Side-chain changes in a minibinder against an ester cyclase

The target was an ester cyclase from Pseudonocardiaceae, possibly one domain of it: MTGTAHYKRLVLELCRAFNDGKISRIDDYLTPDFADLGVSAGPDWFKSSIQALRRSFKDARWDVLGLVAEGTTIVVRLRFSGVHVGDHLGVAPTRCSVSVEQVHIYEGRDGRLATHYCVRDDLELLDQLGVRPDTTMVGETKPMRKKKVAAAAL

The starting minibinder was: MKLFKVTLEDVGLDVIILYDEKNKRYYGSVKNPKRLILSSIKTQSLFVLLDNGKLKEYKFKEILS

Structure prediction before any mutation:
């Protein structure tokens, strides 16, 4: 009942809720301590983030491109699209249409989704809006004092 | 798939990197970001805004090497 297929279904239902704008239903799928980007602020903070995107992008849609599931981890590839009508990443509305890939990583716990990370394609999005930030080339080698590497099974 | 947690000491950021072994692609996100971070799926990297106003690129593959 709380196996991989269950969590896969919850993620797909979240994507439907993103597209329908019926964000209140998300509460049933998320743990009370739901953590987004490592911040355990609960479902309301996550819902606010989605709603902010829907305000900034008219006709916002998250279309599933593919899904990989292993244990309690669900990785979904999405295409995010919409029309840029509100502030985003410090850019005033351009009315440009955008279409970019996102990767979302969810971890399930106790029959609900407990964590989320979003991988966005910010540079591609900004390019589609007609904005390209400067990048600075740094030296080929810069000493990394420490690496902490934690491999978790997915 | 494998998940890695790495600290970029020069900028004080904790990065989560997902390696999709099947497709040989790296994806990354930042925990609790406290400065402007731009990610790129095409280049498989993060761009971090430095105090001098310039963006520095951190490629996920190089972070893990």
């Amino acid at each position: 009942m709380t196996g991989t297929a269950h969590y896969k279904r919850l993620v797909l239902e979240l994507c439907r809720a993103f597209n329908d704008g019926k964000i209140s239903r998300i509460d049933d799928y998320l743990t009370p301590d739901f953590a987004d980007l490592g911040v355990s602020a609960g479902p309301d903070w996550f819902k606010s983030s989605i709603q902010a995107l829907r305000r900034s992008f008219k006709d916002a849609r998250w279309d599933v491109l593919g899904l990989v599931a292993e244990g309690t981890t669900i990785v979904v590839r999405l295409r995010f699209s919409g029309v840029h009508v509100g502030d985003h990443l410090g850019v005033a509305p351009t009315r440009c249409s955008v279409s970019v890939e996102q990767v979302h990583i969810y971890e399930g716990r106790d029959g609900r989704l407990a964590t989320h990370y979003c991988v966005r394609d910010d540079l591609e999005l900004l390019d589609q809006l007609g904005v390209r930030p400067d990048t600075t080339m740094v030296g080929e080698t810069k000493p990394m004092r420490k690496k902490k590497v934690a491999a978790a099974a997915l | 798939m494998k998940l890695f947690k790495v600290t970029l000491e020069d900028v004080g950021l904790d990065v989560i990197i997902l390696y999709d072994e099947k497709n040989k692609r790296y994806y990354g996100s930042v925990k609790n970001p406290k400065r402007l971070i731009l990610s790129s799926i095409k280049t498989q990297s993060l761009f971090v805004l430095l105090d001098n106003g310039k963006l520095k690129e951190y490629k996920f593959k190089e972070i893990l090497s």

Every structure described here, and every rise or fall in binding, was estimated by computation rather than measured.

The first variant, K2Y/S40Y/S65W, lowered computed binding relative to the starting design, which remained the template for further changes. Binder K2 had grazed target A152, S40 had rested against target L123, and the backbone of S65 had hydrogen-bonded to target K147. With three aromatic replacements, no reliable pose emerged to show which was responsible.

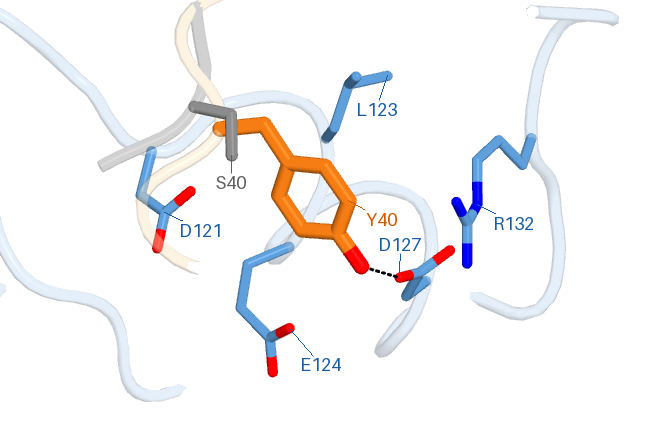
S40Y near target L123 and E124, with the old side chain gray, the new one orange and target residues blue. These views use one predicted model apiece and draw its polar contacts as dashes; the discussion ignores those that don't recur across predictions.

L38Y/I41R was also disfavored by the calculation, and its placement was uncertain. Binder L38 had nestled among target L89, D122, L123 and L126, while I41 had lain against target E101 and D121. Tyrosine may have fitted the leucine cluster poorly, and any attraction between arginine and the two acids did not rescue the pair.

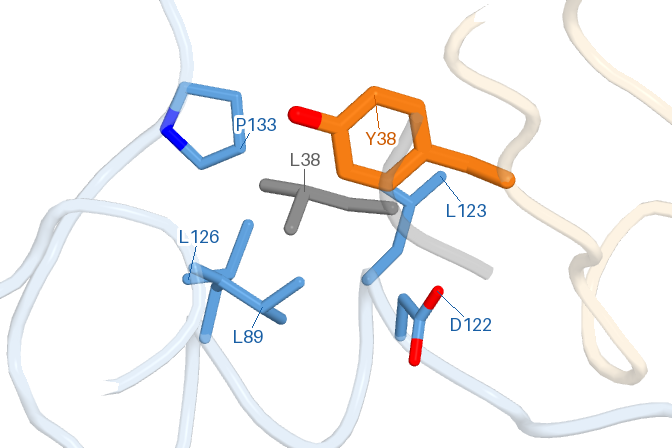
L38Y among target L89, D122, L123 and L126.

With L18F/I37K, computed binding went down. In the binder's second strand, L18 had packed against target V75 and I105, whereas I37 had only brushed target D122. A rigid ring may have crowded that aliphatic patch, although the variant gave no dependable pose.

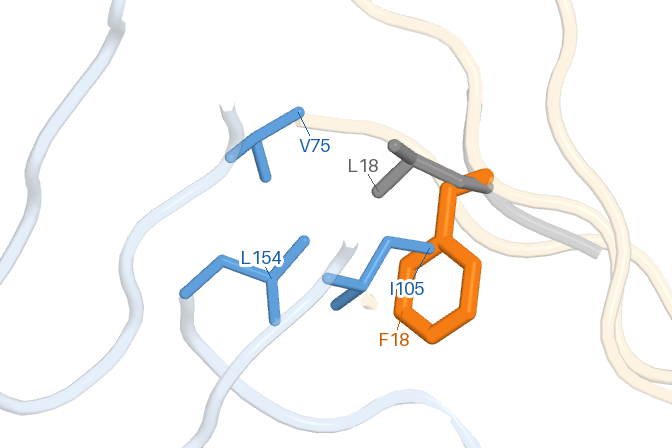
L18F beside target V75 and I105, with the variant overlaid on the earlier pose.

S39T/L49Q raised computed binding and became the template. The binder shifted, but T39 in its fourth strand kept serine's hydrogen bonds to target R120, D122 and L123. Q49 made glancing contact with target P143, where leucine had lacked a steady partner. Threonine's preference for strands may have helped; the contacts alone did not explain the gain.

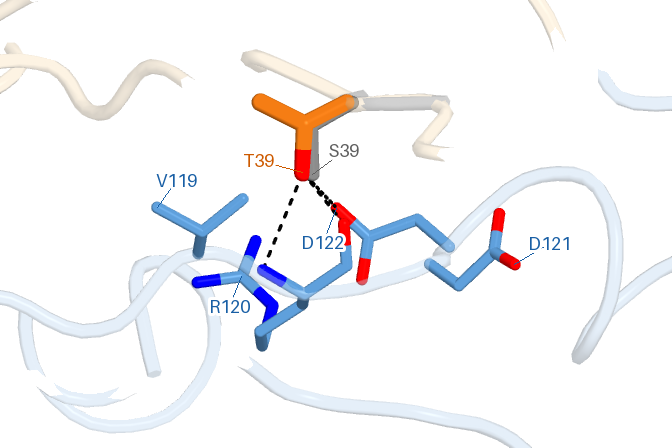
S39T beside target R120, D121 and D122, with the old binder overlaid on the new pose.

K22E/K31E/I37V was strongly favored by the calculation and was carried forward. Binder loop residue K31 had leaned on target Y117; in the shifted pose, E31 hydrogen-bonded to that tyrosine and also lay against target L37 and G38. Binder E22 had no steady contact, V37 remained marginal, and Y58 gained contact with target M144. A carboxylate is a good acceptor for a tyrosine hydroxyl, making E31 a plausible contributor, though it was not tested alone.

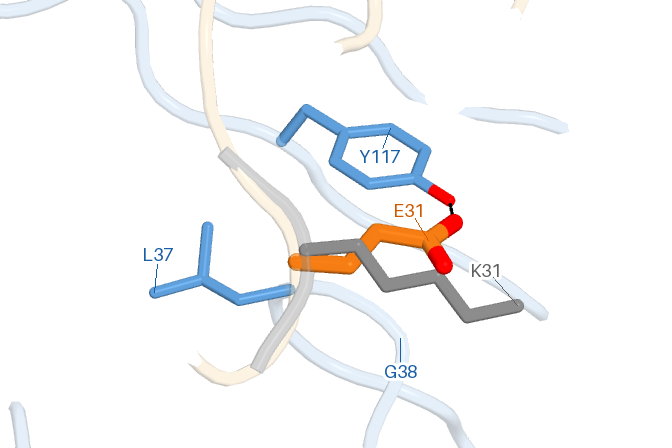
K31E with target L37, G38 and Y117, the old binder overlaid on the new pose.

L3F/D10P/K54L sent computed binding down. As the binder moved, F3 settled against target T73, V75 and I105 but lost leucine's backbone hydrogen bond to target A152. L54 gave up lysine's salt bridge to target D134 and its packing against V138, while P10 lost a faint contact with target R145. The new hydrophobic contacts apparently did not repay these losses.

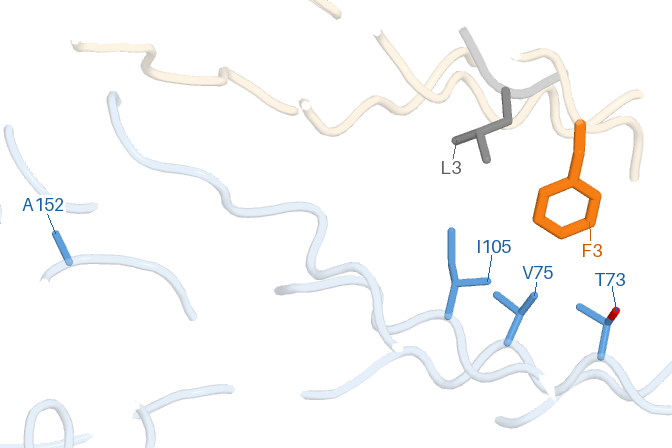
L3F near target T73, V75, I105 and A152.

Computed binding fell steeply with S40F/S65Q. Binder F40 kept serine's contact with target L123 and also reached E124, while Q65 lost a backbone hydrogen bond to target K146. A nonpolar ring beside a carboxylate may have been costly, but its effect could not be separated from the loss at the binder's terminus.

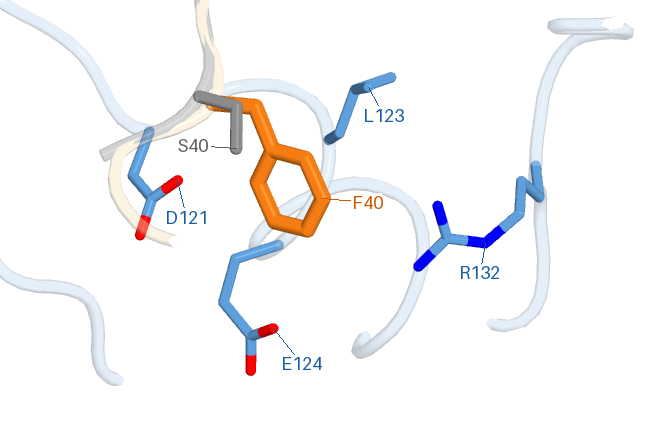
S40F beside target L123 and E124.

L3K/T39S was strongly disfavored in the calculation. Binder K3 traded the backbone bond to target A152 for a salt bridge with target E107, and S39 made the same hydrogen bonds as threonine. The pose moved, separating binder Y58 from target M144. The ion pair may have been a poor substitute for backbone pairing, and the return to serine may have added to the cost.

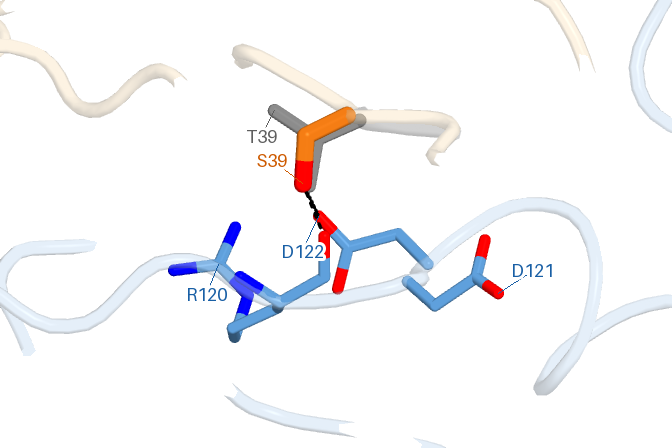
T39S alongside target R120, D121 and D122.

For L3N/I16E/N32V, computed binding dropped sharply, and the binder could not be placed reliably. In the template, L3 had bonded to target A152, I16 had covered target Y117, and N32 had paired with the backbone of target L37 while touching V39. A charge against the aromatic ring, or a branched valine restricting the loop, could each have been disruptive.

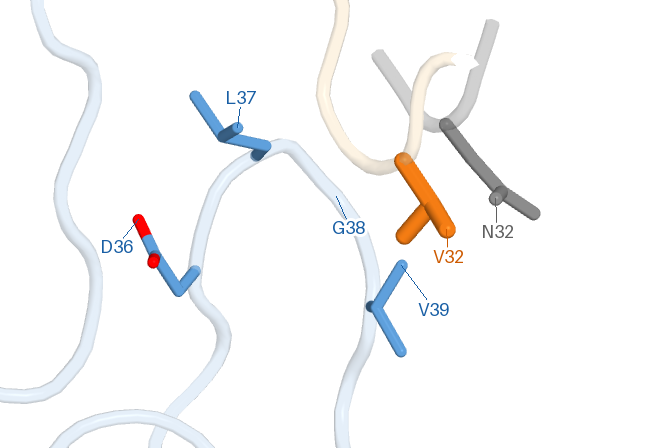
N32V near target L37 and V39, with the variant overlaid on the earlier pose.

With S29A/I41L, computed binding went up, giving a new template. In the binder's third strand, A29 gave up serine's hydrogen bond to the backbone of target C118 and packed against target Y117. Binder L41 kept isoleucine's contacts with target E101 and D121, including the backbone bond, but no longer met V119. A small nonpolar group may have suited the tyrosine ring, or leucine may have fitted the loop more easily.

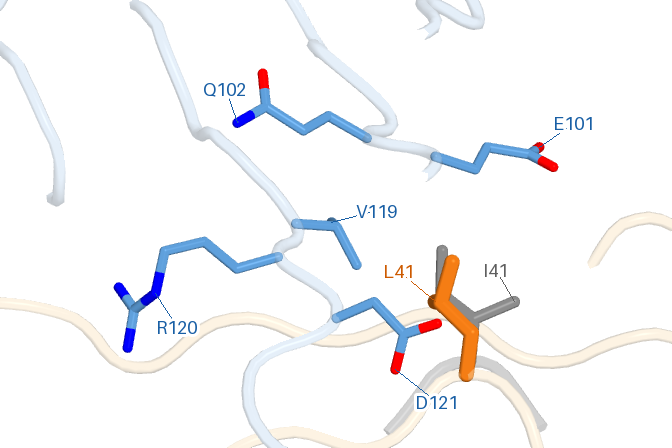
I41L among target E101, V119 and D121.

I16Y/E62K brought a large fall in computed binding and left the pose unresolved. Binder I16 had sat against target Y117, whereas helical E62 had only skimmed target E140 and M144. Both variants that replaced I16 fared badly, suggesting a preference for an aliphatic side chain there, although each carried other changes.

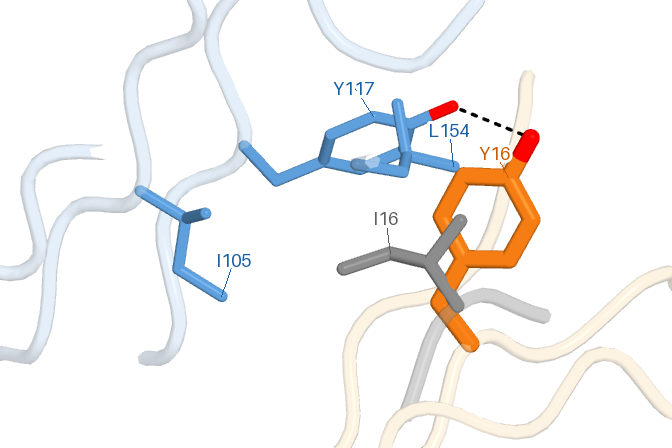
I16Y near target I105, Y117 and L154.

K2N/L3Y/L18K also drove computed binding far down, with no trustworthy pose. Binder K2 and L3 had touched the target only lightly in this template, but L18 had packed against target V75 and I105. Burying lysine there would be expected to cost hydration energy. Together with the earlier phenylalanine variant, this suggested that the patch suited both leucine's shape and its nonpolar character.

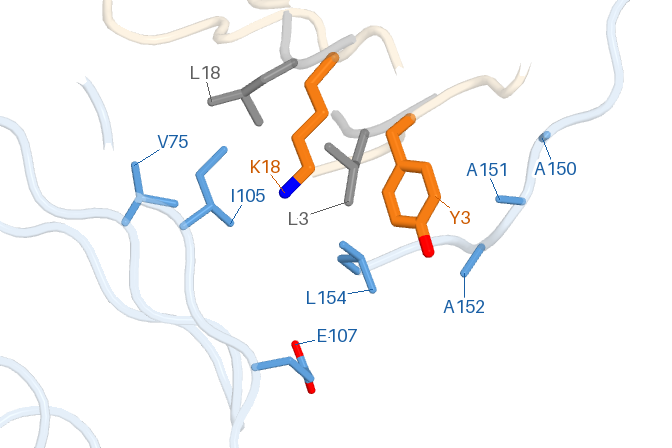
L3Y and L18K near target V75, I105, E107 and A152.

L3K/T39S, repeated on the newer template, again cut computed binding heavily. Binder K3 formed its salt bridge with target E107, and S39 made side-chain hydrogen bonds to target R120 and D122 that T39 by then lacked. Meanwhile, binder M1 lost contact with target V68. Added polar contacts did not ensure a better prediction, and the size of the fall was not readily explained.

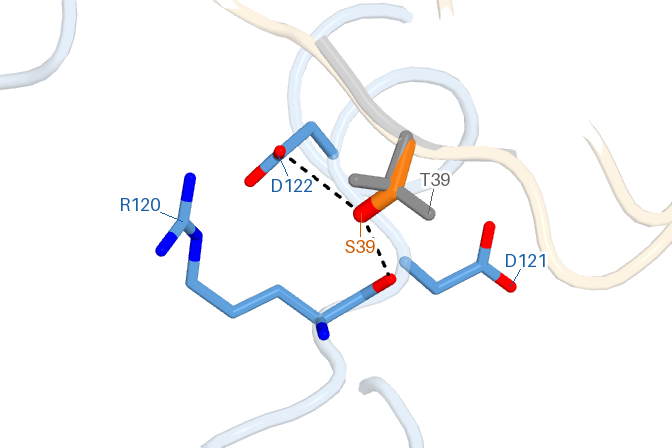
T39S next to target R120, D121 and D122.

T39Y/F47Y/S65R was heavily disfavored by the calculation. Binder Y39 retained the backbone bonds to target D122 and L123 and added packing against V119. Y47 met target L123 and T135 as phenylalanine had, and R65 merely grazed target K148. These contacts offered no clear cause, though strain at position 39 or a poorly solvated hydroxyl was possible.

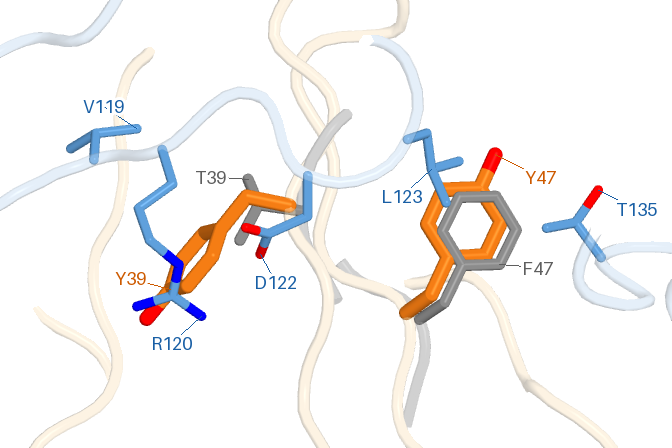
T39Y and F47Y with target V119, D122, L123 and T135.

M1Y/S65Q reduced computed binding. Binder Y1 still lay against target V68 and V75, but lost methionine's packing and backbone hydrogen bond with target L154. Neither serine nor glutamine at binder position 65 had a steady partner, so the loss of the flexible methionine seemed the likelier cause.

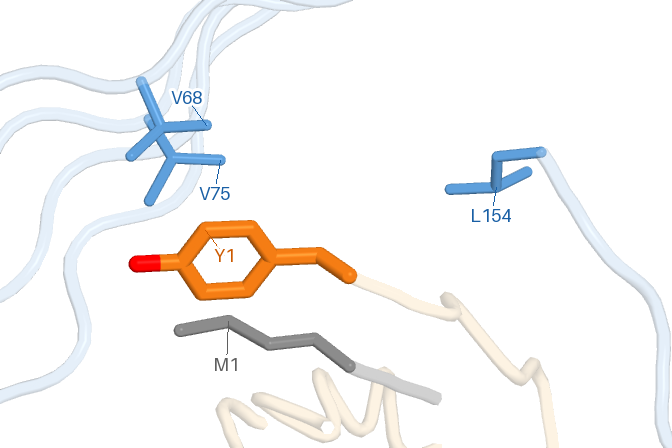
M1Y beside target V68, V75 and L154.

With L3K/E31K, computed binding went down markedly. Binder K3 scarcely reached target E107, and K31 kept only the contact with target G38, losing L37 and the hydrogen bond to Y117. The pose shifted, and binder L18 parted from target V75. This was consistent with a role for E31, although every variant containing L3K had fared poorly.

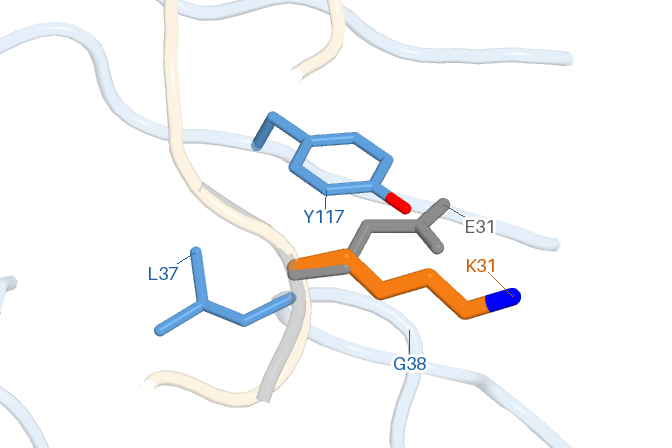
E31K with target L37, G38 and Y117, the old binder overlaid on the new pose.

The best design carried K22E/S29A/K31E/I37V/S39T/I41L/L49Q, and its computed binding was far above that of the start: MKLFKVTLEDVGLDVIILYDEENKRYYGAVENPKRLVLTSLKTQSLFVQLDNGKLKEYKFKEILS

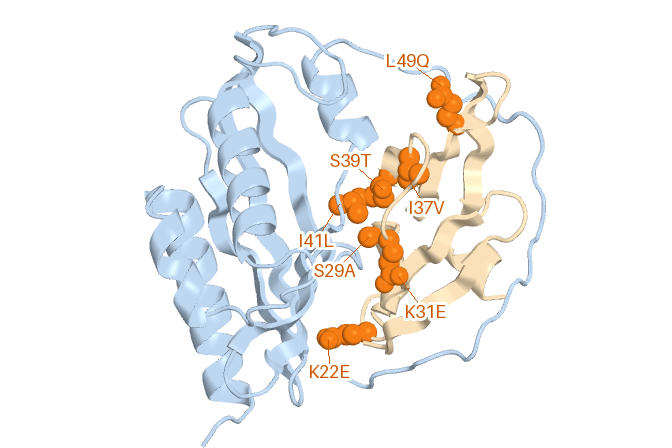
The final complex, with the target pale blue, the binder pale orange and side chains that differ from the start as orange spheres.

The predictions favored a binder whose backbone hydrogen-bonded along target R120 to L123, with threonine at binder position 39, a small serine at 40 and leucines at 38 and 41. Nonpolar side chains covered the neighboring surfaces: M1 on target V68, V75 and L154, L18 on target V75 and I105, Y27 on target V103 and V119, and F47 on target L123 and T135. Around target Y117, the preferred binder residues were an aliphatic I16, a small A29 and a hydrogen-bond acceptor, E31, with N32 pairing to the backbone of target L37.

The predictions disfavored variants that put aromatic rings at binder positions 1, 3, 16, 18 or 38 to 40, charges at 16, 18 or 41, or lysine at 3 or 31. Because the changes always came in groups, each of these preferences remained an inference.